Engineer: The target is a putative acyl carrier protein from Pseudomonas, possibly just one domain of it. Our binder is an antibody Fv, with heavy (HC) and light (LC) chains each numbered sequentially.

Target: MDKKTTIKHWLVAYIADLVGIDQAEVAQDVPFSTFGLDSAAVIGMTGDLSDWLSTEIDPTVVYEHPTIEALATHAWEASETAAA

Starting binder: VH: DVQLQESGPSLVKPSQTLSLTCSVTGDSITSNYWSWIRKFPGNRLEYMGYVKQSGGTVYNPSLKSRISITRDTSKNQYYLDLNSVTTEDTATYYCANYGPEYWGQGTLVTVSA VL: DIVLTQSPATLSVTPGNSVSLSCRASQSILNFLHWYQQKSHESPRLLIKYASELESGIPSRFSGSGSGTDFTLSINSVETEDFGMYFCQQEGGNLLTFGGGTKLEIK

Predicted complex (target, then binder):
């Protein structure tokens, strides 16, 4: 169990619950729009991720990081530099 | 294989600082997150905090005013300092990775006059 | 902060019988719940990850279930080496916490 893997698991569980699908069906390397999520849903998810990590994450980063893998990597890097 | 070993005093007087060392072999100290966990008499576990790969720290809020976790990358060691101890800090102290998945053997520290 | 409540505090069982140990979270933690075993004079051992994933090397008589707030560790046909303490642990985004533990003892 490492931190970036934990963040990926969180995003998978979040999307699976939000969309109503099994976690095994949540591909980590496809755009969030693949799951039918609109911009508001993705921005809300990023805000919830920021709260869960206690780390400031600008919600607009999803436009540069539109997959679970990319967002998790960005969030992990942000958490590394955040003051506790 | 990753191995962790705690070292330090087994007896500390009240109001002093409890200082422990964790020696890590089989992994670089900067390649993982490293934590301190303690078990009280009565079998309660407490996750005390951890040091990130960046060197930043996260502490249990109940300890935040008293705890410091630091590391020395040249020695591949990380440390616990717990200030102003009381008898309620008597516990077995473990070093471990973040999760934790790998634990040291634990070292009993008794706080007594 | 998230509080984990384990019940019962002590569970007495005759070897060969099956048991279930409960862990309840004060708020939803999705499946971010792990189970540990600690025998006397040993370091804790990870049994179950993410509520239901059996850790490599752990006997199949151990299983985990639940999500959200209610979680269960089940041991089918308890063996004498299974007696000891069992802890649940939640993995938060920033902080990790343990439950109070359940002592499994011989009846």
């Amino acid at each position: 169990m490492d931190k970036k893997t934990t963040i990926k698991h969180w995003l998978v569980a979040y999307i699976a619950d939000l969309v109503g699908i099994d976690q095994a069906e949540v591909a980590q390397d496809v755009p969030f729009s693949t799951f039918g999520l609109d911009s508001a849903a993705v921005i809300g998810m990023t805000g919830d991720l920021s709260d869960w990590l206690s780390t400031e994450i600008d919600p607009t980063v999803v436009y540069e990081h539109p997959t679970i893998e990319a967002l998790a990597t960005h969030a992990w890097e942000a958490s590394e530099t955040a003051a506790a | 294989d990753v191995q962790l070993q705690e070292s330090g005093p087994s007896l500390v007087k009240p109001s002093q600082t409890l200082s422990l060392t964790c020696s890590v072999t089989g992994d670089s100290i900067t390649s993982n997150y490293w934590s301190w966990i303690r078990k009280f008499p009565g079998n309660r576990l407490e996750y005390m905090g951890y040091v990130k790969q960046s060197g930043g720290t996260v502490y249990n809020p109940s300890l935040k005013s008293r705890i410091s976790i630091t590391r020395d990358t040249s020695k591949n060691q990380y440390y616990l300092d717990l200030n102003s101890v009381t008898t309620e800090d008597t516990a077995t102290y473990y070093c471990a990775n973040y999760g934790p998945e790998y634990w040291g053997q634990g070292t009993l520290v008794t706080v007594s006059a | 902060d998230i509080v984990l409540t384990q019940s019962p505090a002590t569970l007495s069982v005759t070897p060969g019988n099956s048991v279930s140990l409960s862990c309840r979270a004060s708020q939803s933690i999705l499946n971010f719940l792990h189970w540990y075993q600690q025998k006397s004079h040993e370091s804790p051992r990870l049994l179950i990850k993410y509520a239901s994933e059996l850790e490599s090397g752990i006997p199949s008589r151990f299983s985990g279930s639940g999500s959200g707030t209610d979680f269960t560790l089940s041991i089918n046909s308890v063996e004498t080496e299974d007696f000891g303490m069992y802890f649940c642990q939640q993995e938060g985004g920033n902080l990790l916490t343990f439950g109070g533990g359940t002592k499994l003892e011989i009846k």

Where is the site?

Analyst: It spans the target's N-terminus and first helix, including Met1, Lys3, Thr6, His9 and Trp10, plus Trp52 and the C-terminal stretch around Trp76 and Glu80. All structures and binding changes here are computed, with nothing measured in the lab.

Engineer: Each trial modifies the template, our best design so far. HC Tyr33, in CDR-H1, packs against target Lys3 and Glu80 and hydrogen-bonds to Trp76 and Glu80. Is Y33G favourable?

Analyst: No, it is predicted to be unfavourable. Glycine keeps no steady contact, and HC Tyr98 trades its bond to target Lys3 for packing on Asp2. Position 33 probably needs a side chain that reaches the target.

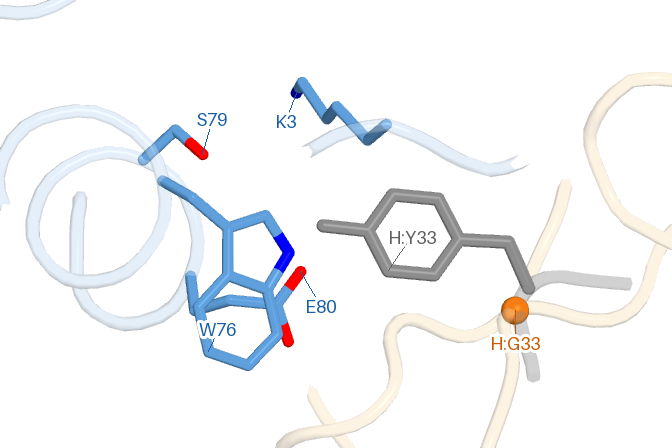
HC Y33G beside target Lys3, Trp76 and Glu80, with the old side chain gray, the new residue orange and the target blue. In every panel, a dashed line is a polar contact in that particular model; a bond that most other predictions lack is treated as absent in the text.

Engineer: HC Val58 grazes target Ala84, HC Tyr98 hydrogen-bonds to Lys3, and LC Leu30 brushes Trp10 and Ala13. How does HC V58D + HC Y98Q + LC L30S compare with the template?

Analyst: Predicted binding is far worse, with no reliable placement of the binder. All three positions become more polar, but the blame cannot be assigned to any one.

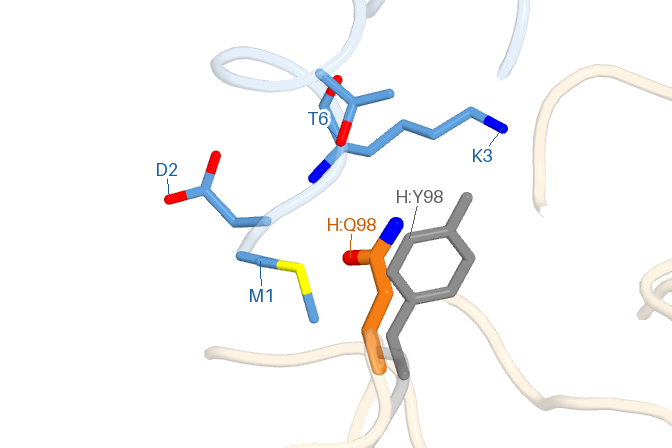
HC Y98Q, laid onto the template's pose, near target Met1, Asp2, Lys3 and Thr6.

Engineer: LC Phe32, in CDR-L1, rests against target Thr6, His9, Trp10 and Trp52. Is F32Y better, worse or a tie?

Analyst: Far worse in the prediction, which yields no trustworthy complex. The added hydroxyl may be too bulky or polar for this aromatic patch.

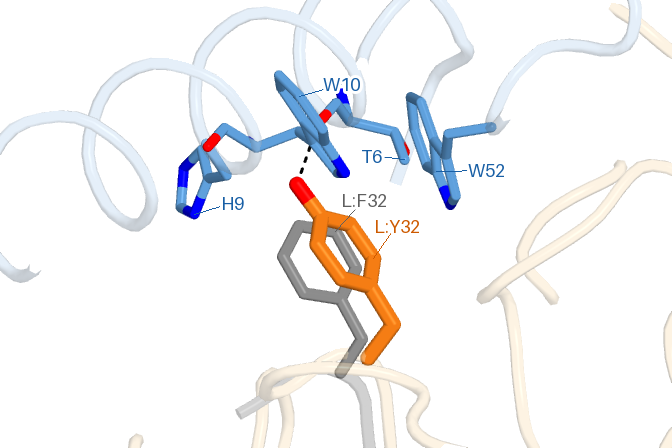
LC F32Y among target Thr6, His9, Trp10 and Trp52.

Engineer: LC Tyr50, in CDR-L2, packs on target His9. True or false: Y50I strengthens binding.

Analyst: False; predicted binding is essentially unchanged, so the template stays. Isoleucine leans on target Met1 instead, while HC Tyr98 loses its bond to Lys3 and HC Glu101 lets go of Met1. The new packing may offset the losses.

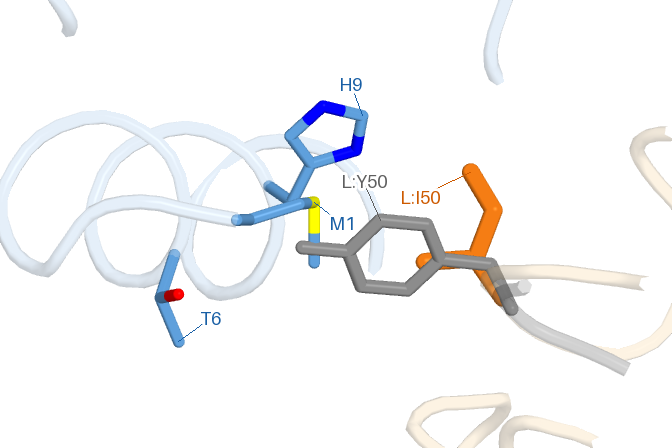
LC Y50I near target Met1, Thr6 and His9.

Engineer: The backbone of LC Gly93, in CDR-L3, hydrogen-bonds to target Lys3. Does G93L help?

Analyst: No, it is predicted to be strongly unfavourable, and the binder's position becomes uncertain. Leucine may crowd the loop or disfavour a bend that glycine allows.

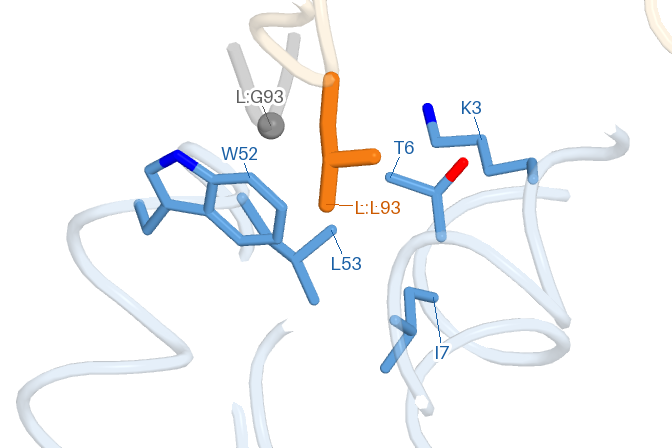
LC G93L with target Lys3, Thr6, Ile7, Trp52 and Leu53.

Engineer: How does the smaller LC G93A compare, replacing that same Lys3-bonded glycine?

Analyst: It is predicted to bind worse than the template. Alanine loses the bond and only skims target Trp52, although LC Asn31 gains a hydrogen bond to Gln23 and the LC Gly92 backbone one to Trp52. Even a methyl group seems to disturb this loop.

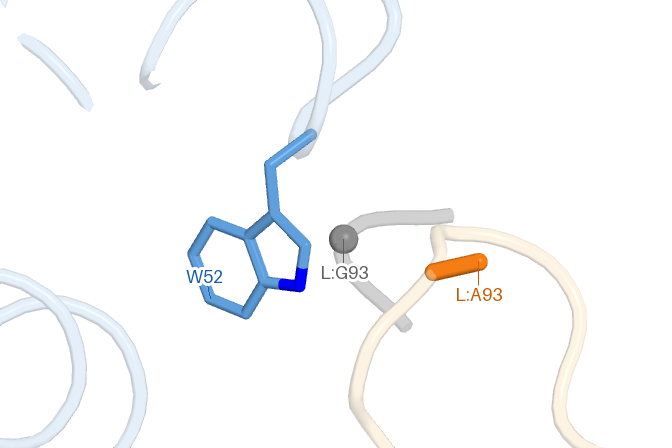
LC G93A beside target Trp52, with the old binder laid onto the new pose.

Engineer: HC Tyr98, in CDR-H3, hydrogen-bonds to target Lys3. How would you tag Y98H?

Analyst: A predicted tie, so it is not kept. Histidine makes a backbone-to-backbone bond with target Met1 instead, suggesting that tyrosine's bond is replaceable.

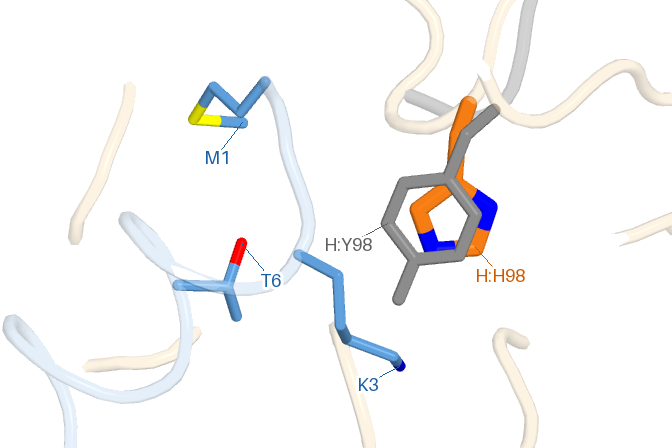
HC Y98H near target Met1, Lys3 and Thr6.

Engineer: HC Tyr50 lightly touches target Lys3, LC framework Lys49 packs on Met1, and LC Gly92 grazes Trp52. True or false: HC Y50N + LC K49G + LC G92R improves binding.

Analyst: False; predicted binding gets far weaker, without a dependable pose. Lost packing or a bulky arginine in CDR-L3 could be responsible, but this trial cannot separate them.

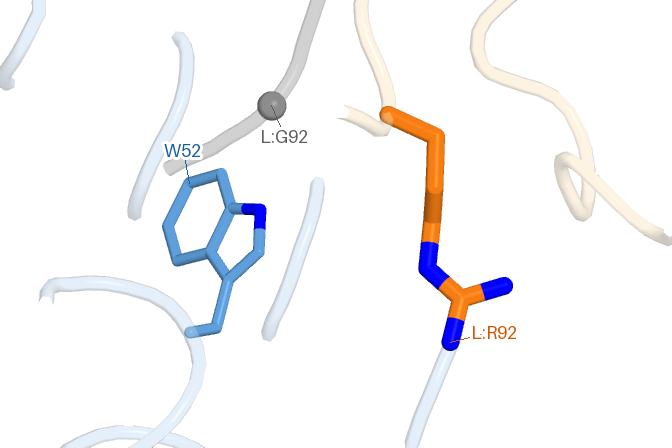
LC G92R beside target Trp52.

Engineer: HC Pro100, in CDR-H3, has no lasting contact with the target. Is P100Y a favourable substitution?

Analyst: No, the prediction is much worse, with no convincing bound arrangement. Contacts don't explain it; proline may hold the loop in shape.

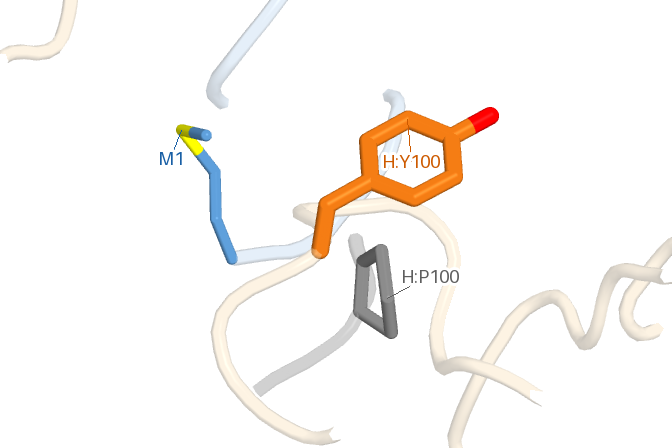
HC P100Y near target Met1.

Engineer: Back to LC Phe32, against target Thr6, His9, Trp10 and Trp52. How does F32L compare?

Analyst: It is predicted to bind far better and becomes the template. Leucine keeps Thr6 and both tryptophans but leaves His9. LC Leu30 now packs on target Ala13, LC Asn31 bonds to Gln23, and HC Tyr98 packs on Asp2, while LC Gly93 loses its Lys3 bond. Given the tyrosine result, a smaller nonpolar side chain probably lets the loop settle more snugly.

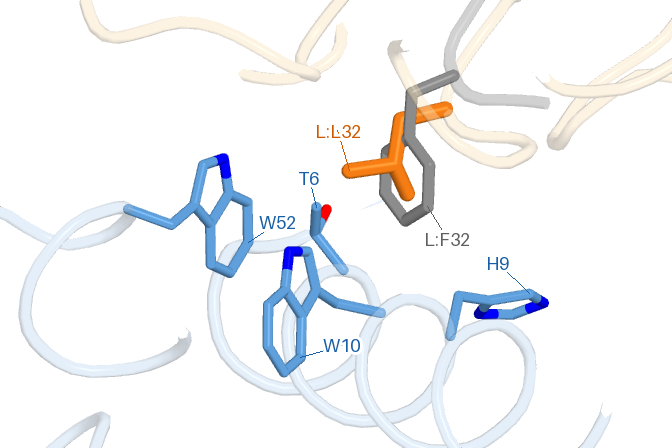
LC F32L among target Thr6, His9, Trp10 and Trp52.

Engineer: HC Tyr33 still packs on target Lys3 and Glu80 and bonds to Trp76 and Glu80. Is Y33E better, worse or tied?

Analyst: Better in the prediction, and it is carried forward. Glutamate keeps the Trp76 bond, and backbone bonds link HC Gly99 to target Met1, with HC Lys52 also bonding to the Ala82 backbone. Unlike glycine, glutamate offers polar reach, which may outweigh sitting near the like-charged target Glu80.

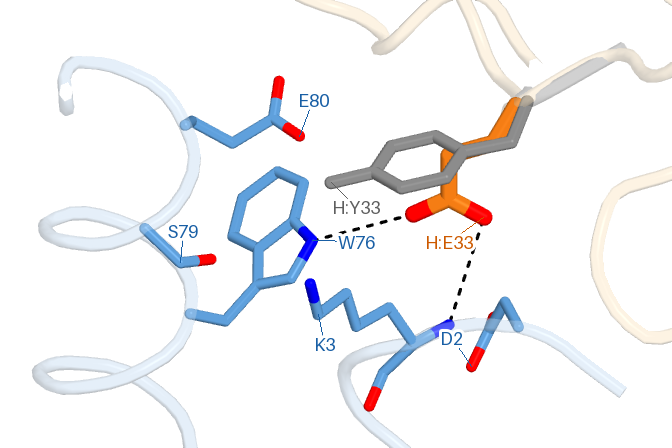
HC Y33E with target Asp2, Lys3, Trp76 and Glu80.

Engineer: HC Tyr50 now hydrogen-bonds to target Lys3. LC Tyr50 packs on Met1, Thr5, Thr6 and His9 and bonds to Thr6. LC Glu91 packs on and bonds to Thr6, and its backbone bonds to Trp52. True or false: HC Y50I + LC Y50P + LC E91D strengthens binding.

Analyst: False; it is predicted to be far weaker, with no well-defined complex. Removing both hydroxyls and shortening the acid could dismantle the bonding around Lys3 and Thr6, though no substitution is isolated.

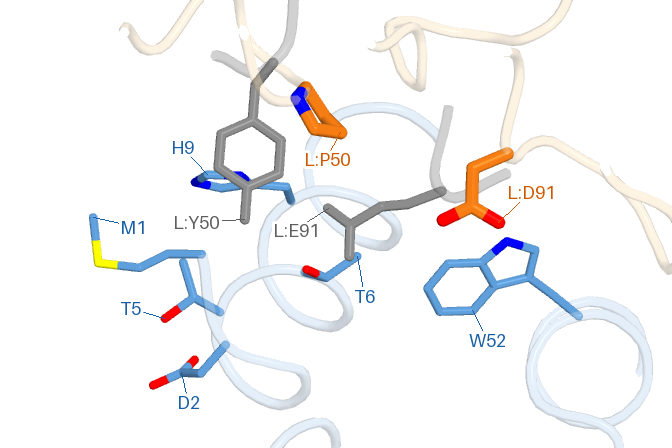
LC Y50P + LC E91D near target Met1, Thr5, Thr6, His9 and Trp52.

Engineer: In CDR-H2, HC Gln53 packs on target Trp76 and bonds through its backbone to Glu80, which HC Ser54 both hydrogen-bonds to and packs against. LC Asn31 bonds to Gln23. Is HC Q53K + HC S54R + LC N31D favourable?

Analyst: No, it is predicted to be unfavourable. Lys53 adds a salt bridge to target Asp2, and Asp31 adds bonding and packing with His9. But Arg54 retains only a backbone bond to Glu80, HC Glu33 loses Trp76, LC Leu46 loses Met1, and LC Tyr50 loses Thr5. Serine's close fit may matter more than complementary charge, though the effects are entangled.

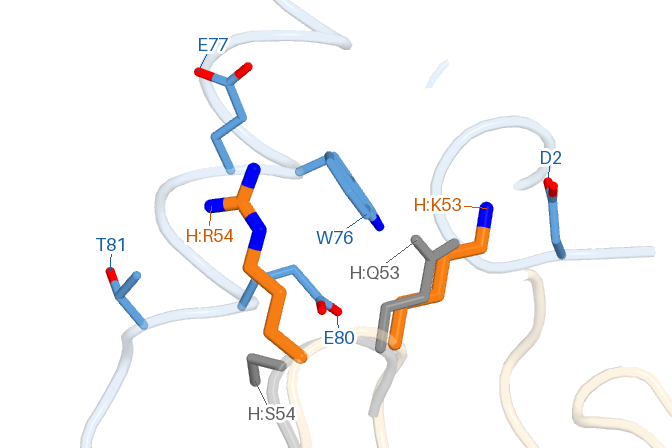
HC S54R + HC Q53K near target Asp2, Trp76 and Glu80.

Engineer: LC Asn31 bonds to target Gln23, LC Leu32 packs on Thr6, Trp10 and Trp52, and LC Glu91 engages Thr6 and Trp52. How does LC N31D + L32M + E91Q compare?

Analyst: It is predicted to bind better and becomes the template. Asp31 bonds to target His9 and Gln23, while Met32 packs on His9 and both tryptophans. Gln91 loses the Thr6 hydrogen bond but keeps that packing and its backbone bond to Trp52. LC Gly93 gains a backbone bond to Trp52, and LC Asn94 packs on target Ser54. HC Glu33 loses Trp76, and LC Leu46 and Tyr50 lose Met1. A closer fit around His9 and Trp52 may explain the gain, which belongs to the set.

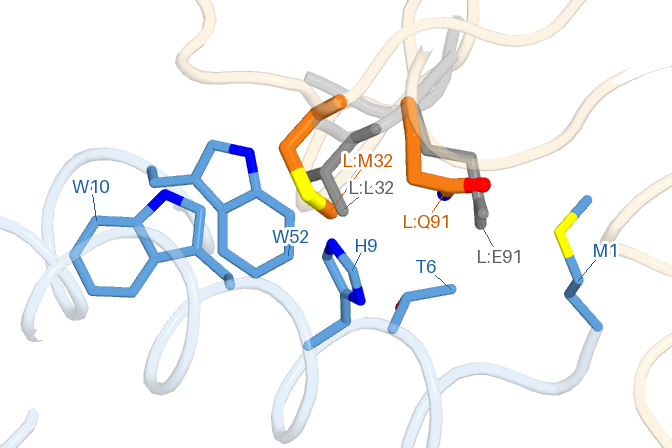
LC L32M + LC E91Q with target Thr6, His9, Trp10 and Trp52.

Engineer: HC Glu101, in CDR-H3, hydrogen-bonds to the backbone of target Met1. Which tag does E101N get?

Analyst: A predicted tie, leaving the template unchanged. Asparagine also bonds to that backbone, so the charge appears dispensable.

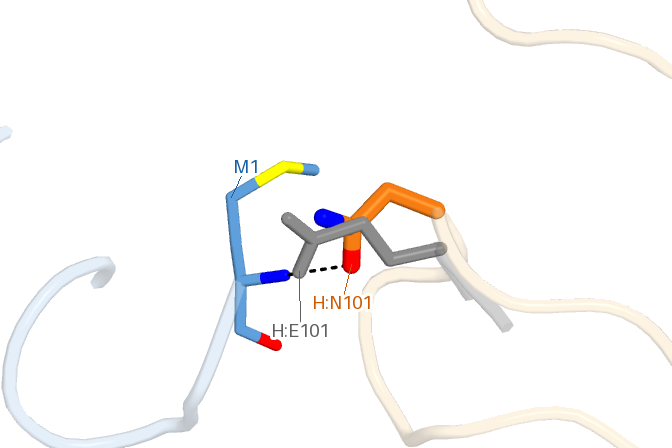
HC E101N beside target Met1.

Engineer: HC Ser54 packs on and bonds to target Glu80, LC Leu30 packs on Trp10, Ala13 and Tyr14, and LC Gly93 shares a backbone bond with Trp52. True or false: HC S54D + LC L30M + LC G93L improves binding.

Analyst: False; predicted binding gets weaker. Asp54 gives up serine's contacts and puts like charge near target Glu80, and Met30 loses Ala13. Leu93 packs on Lys3, Ile7, Trp52 and Leu53 but loses the backbone bond. HC Glu33 gains Lys3 and Trp76 contacts, while LC Met32 loses His9 and LC Asn94 loses target Ser54. Repulsion and a disturbed CDR-L3 are both plausible causes.

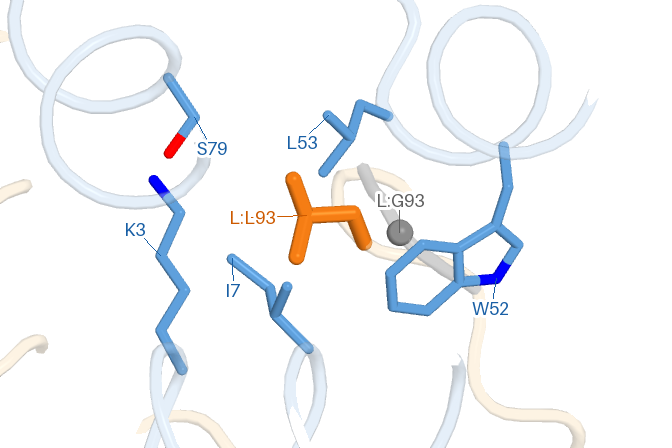
LC G93L with target Lys3, Ile7, Trp52 and Leu53.

Engineer: Which design is best overall?

Analyst: The one carrying HC Y33E and LC N31D + L32M + E91Q. It has a confidently modelled interface and is predicted to bind far better than the start.

Its sequence: VH: DVQLQESGPSLVKPSQTLSLTCSVTGDSITSNEWSWIRKFPGNRLEYMGYVKQSGGTVYNPSLKSRISITRDTSKNQYYLDLNSVTTEDTATYYCANYGPEYWGQGTLVTVSA VL: DIVLTQSPATLSVTPGNSVSLSCRASQSILDMLHWYQQKSHESPRLLIKYASELESGIPSRFSGSGSGTDFTLSINSVETEDFGMYFCQQQGGNLLTFGGGTKLEIK

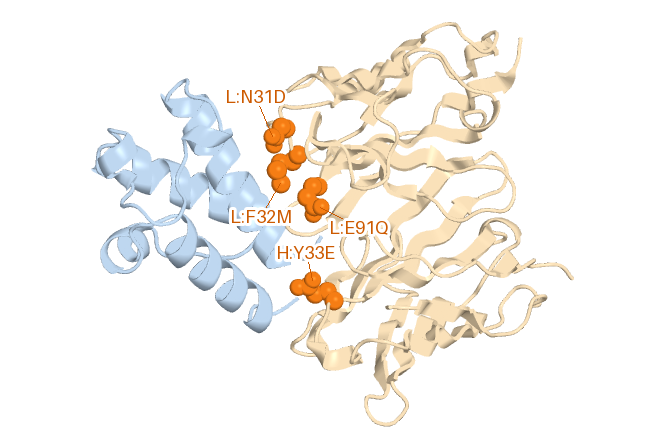
The whole final complex, with the target pale blue, the binder pale orange and side chains that differ from the start as orange spheres.

Engineer: What does this target want from a binder?

Analyst: The predictions favour a nonpolar, non-aromatic side chain at LC 32 against target Trp10 and Trp52: leucine, or methionine together with Asp31 and Gln91. Beside it, LC Leu30 covers Trp10, Ala13 and Tyr14, and glycine at LC 93 lets the backbone meet Trp52.

On the heavy chain, they favour glutamate at 33 near target Lys3, and retaining Pro100. HC Tyr50 bonds to Lys3, while HC Lys52, Gln53 and Ser54 hold the region around Glu80. LC 50, HC 98 and HC 101 each tolerate an alternative without predicted gain.

They disfavour tyrosine at LC 32 or HC 100, glycine at HC 33, and alanine or leucine at LC 93. Charged replacements for HC Ser54 also look risky, though those appear only in combinations.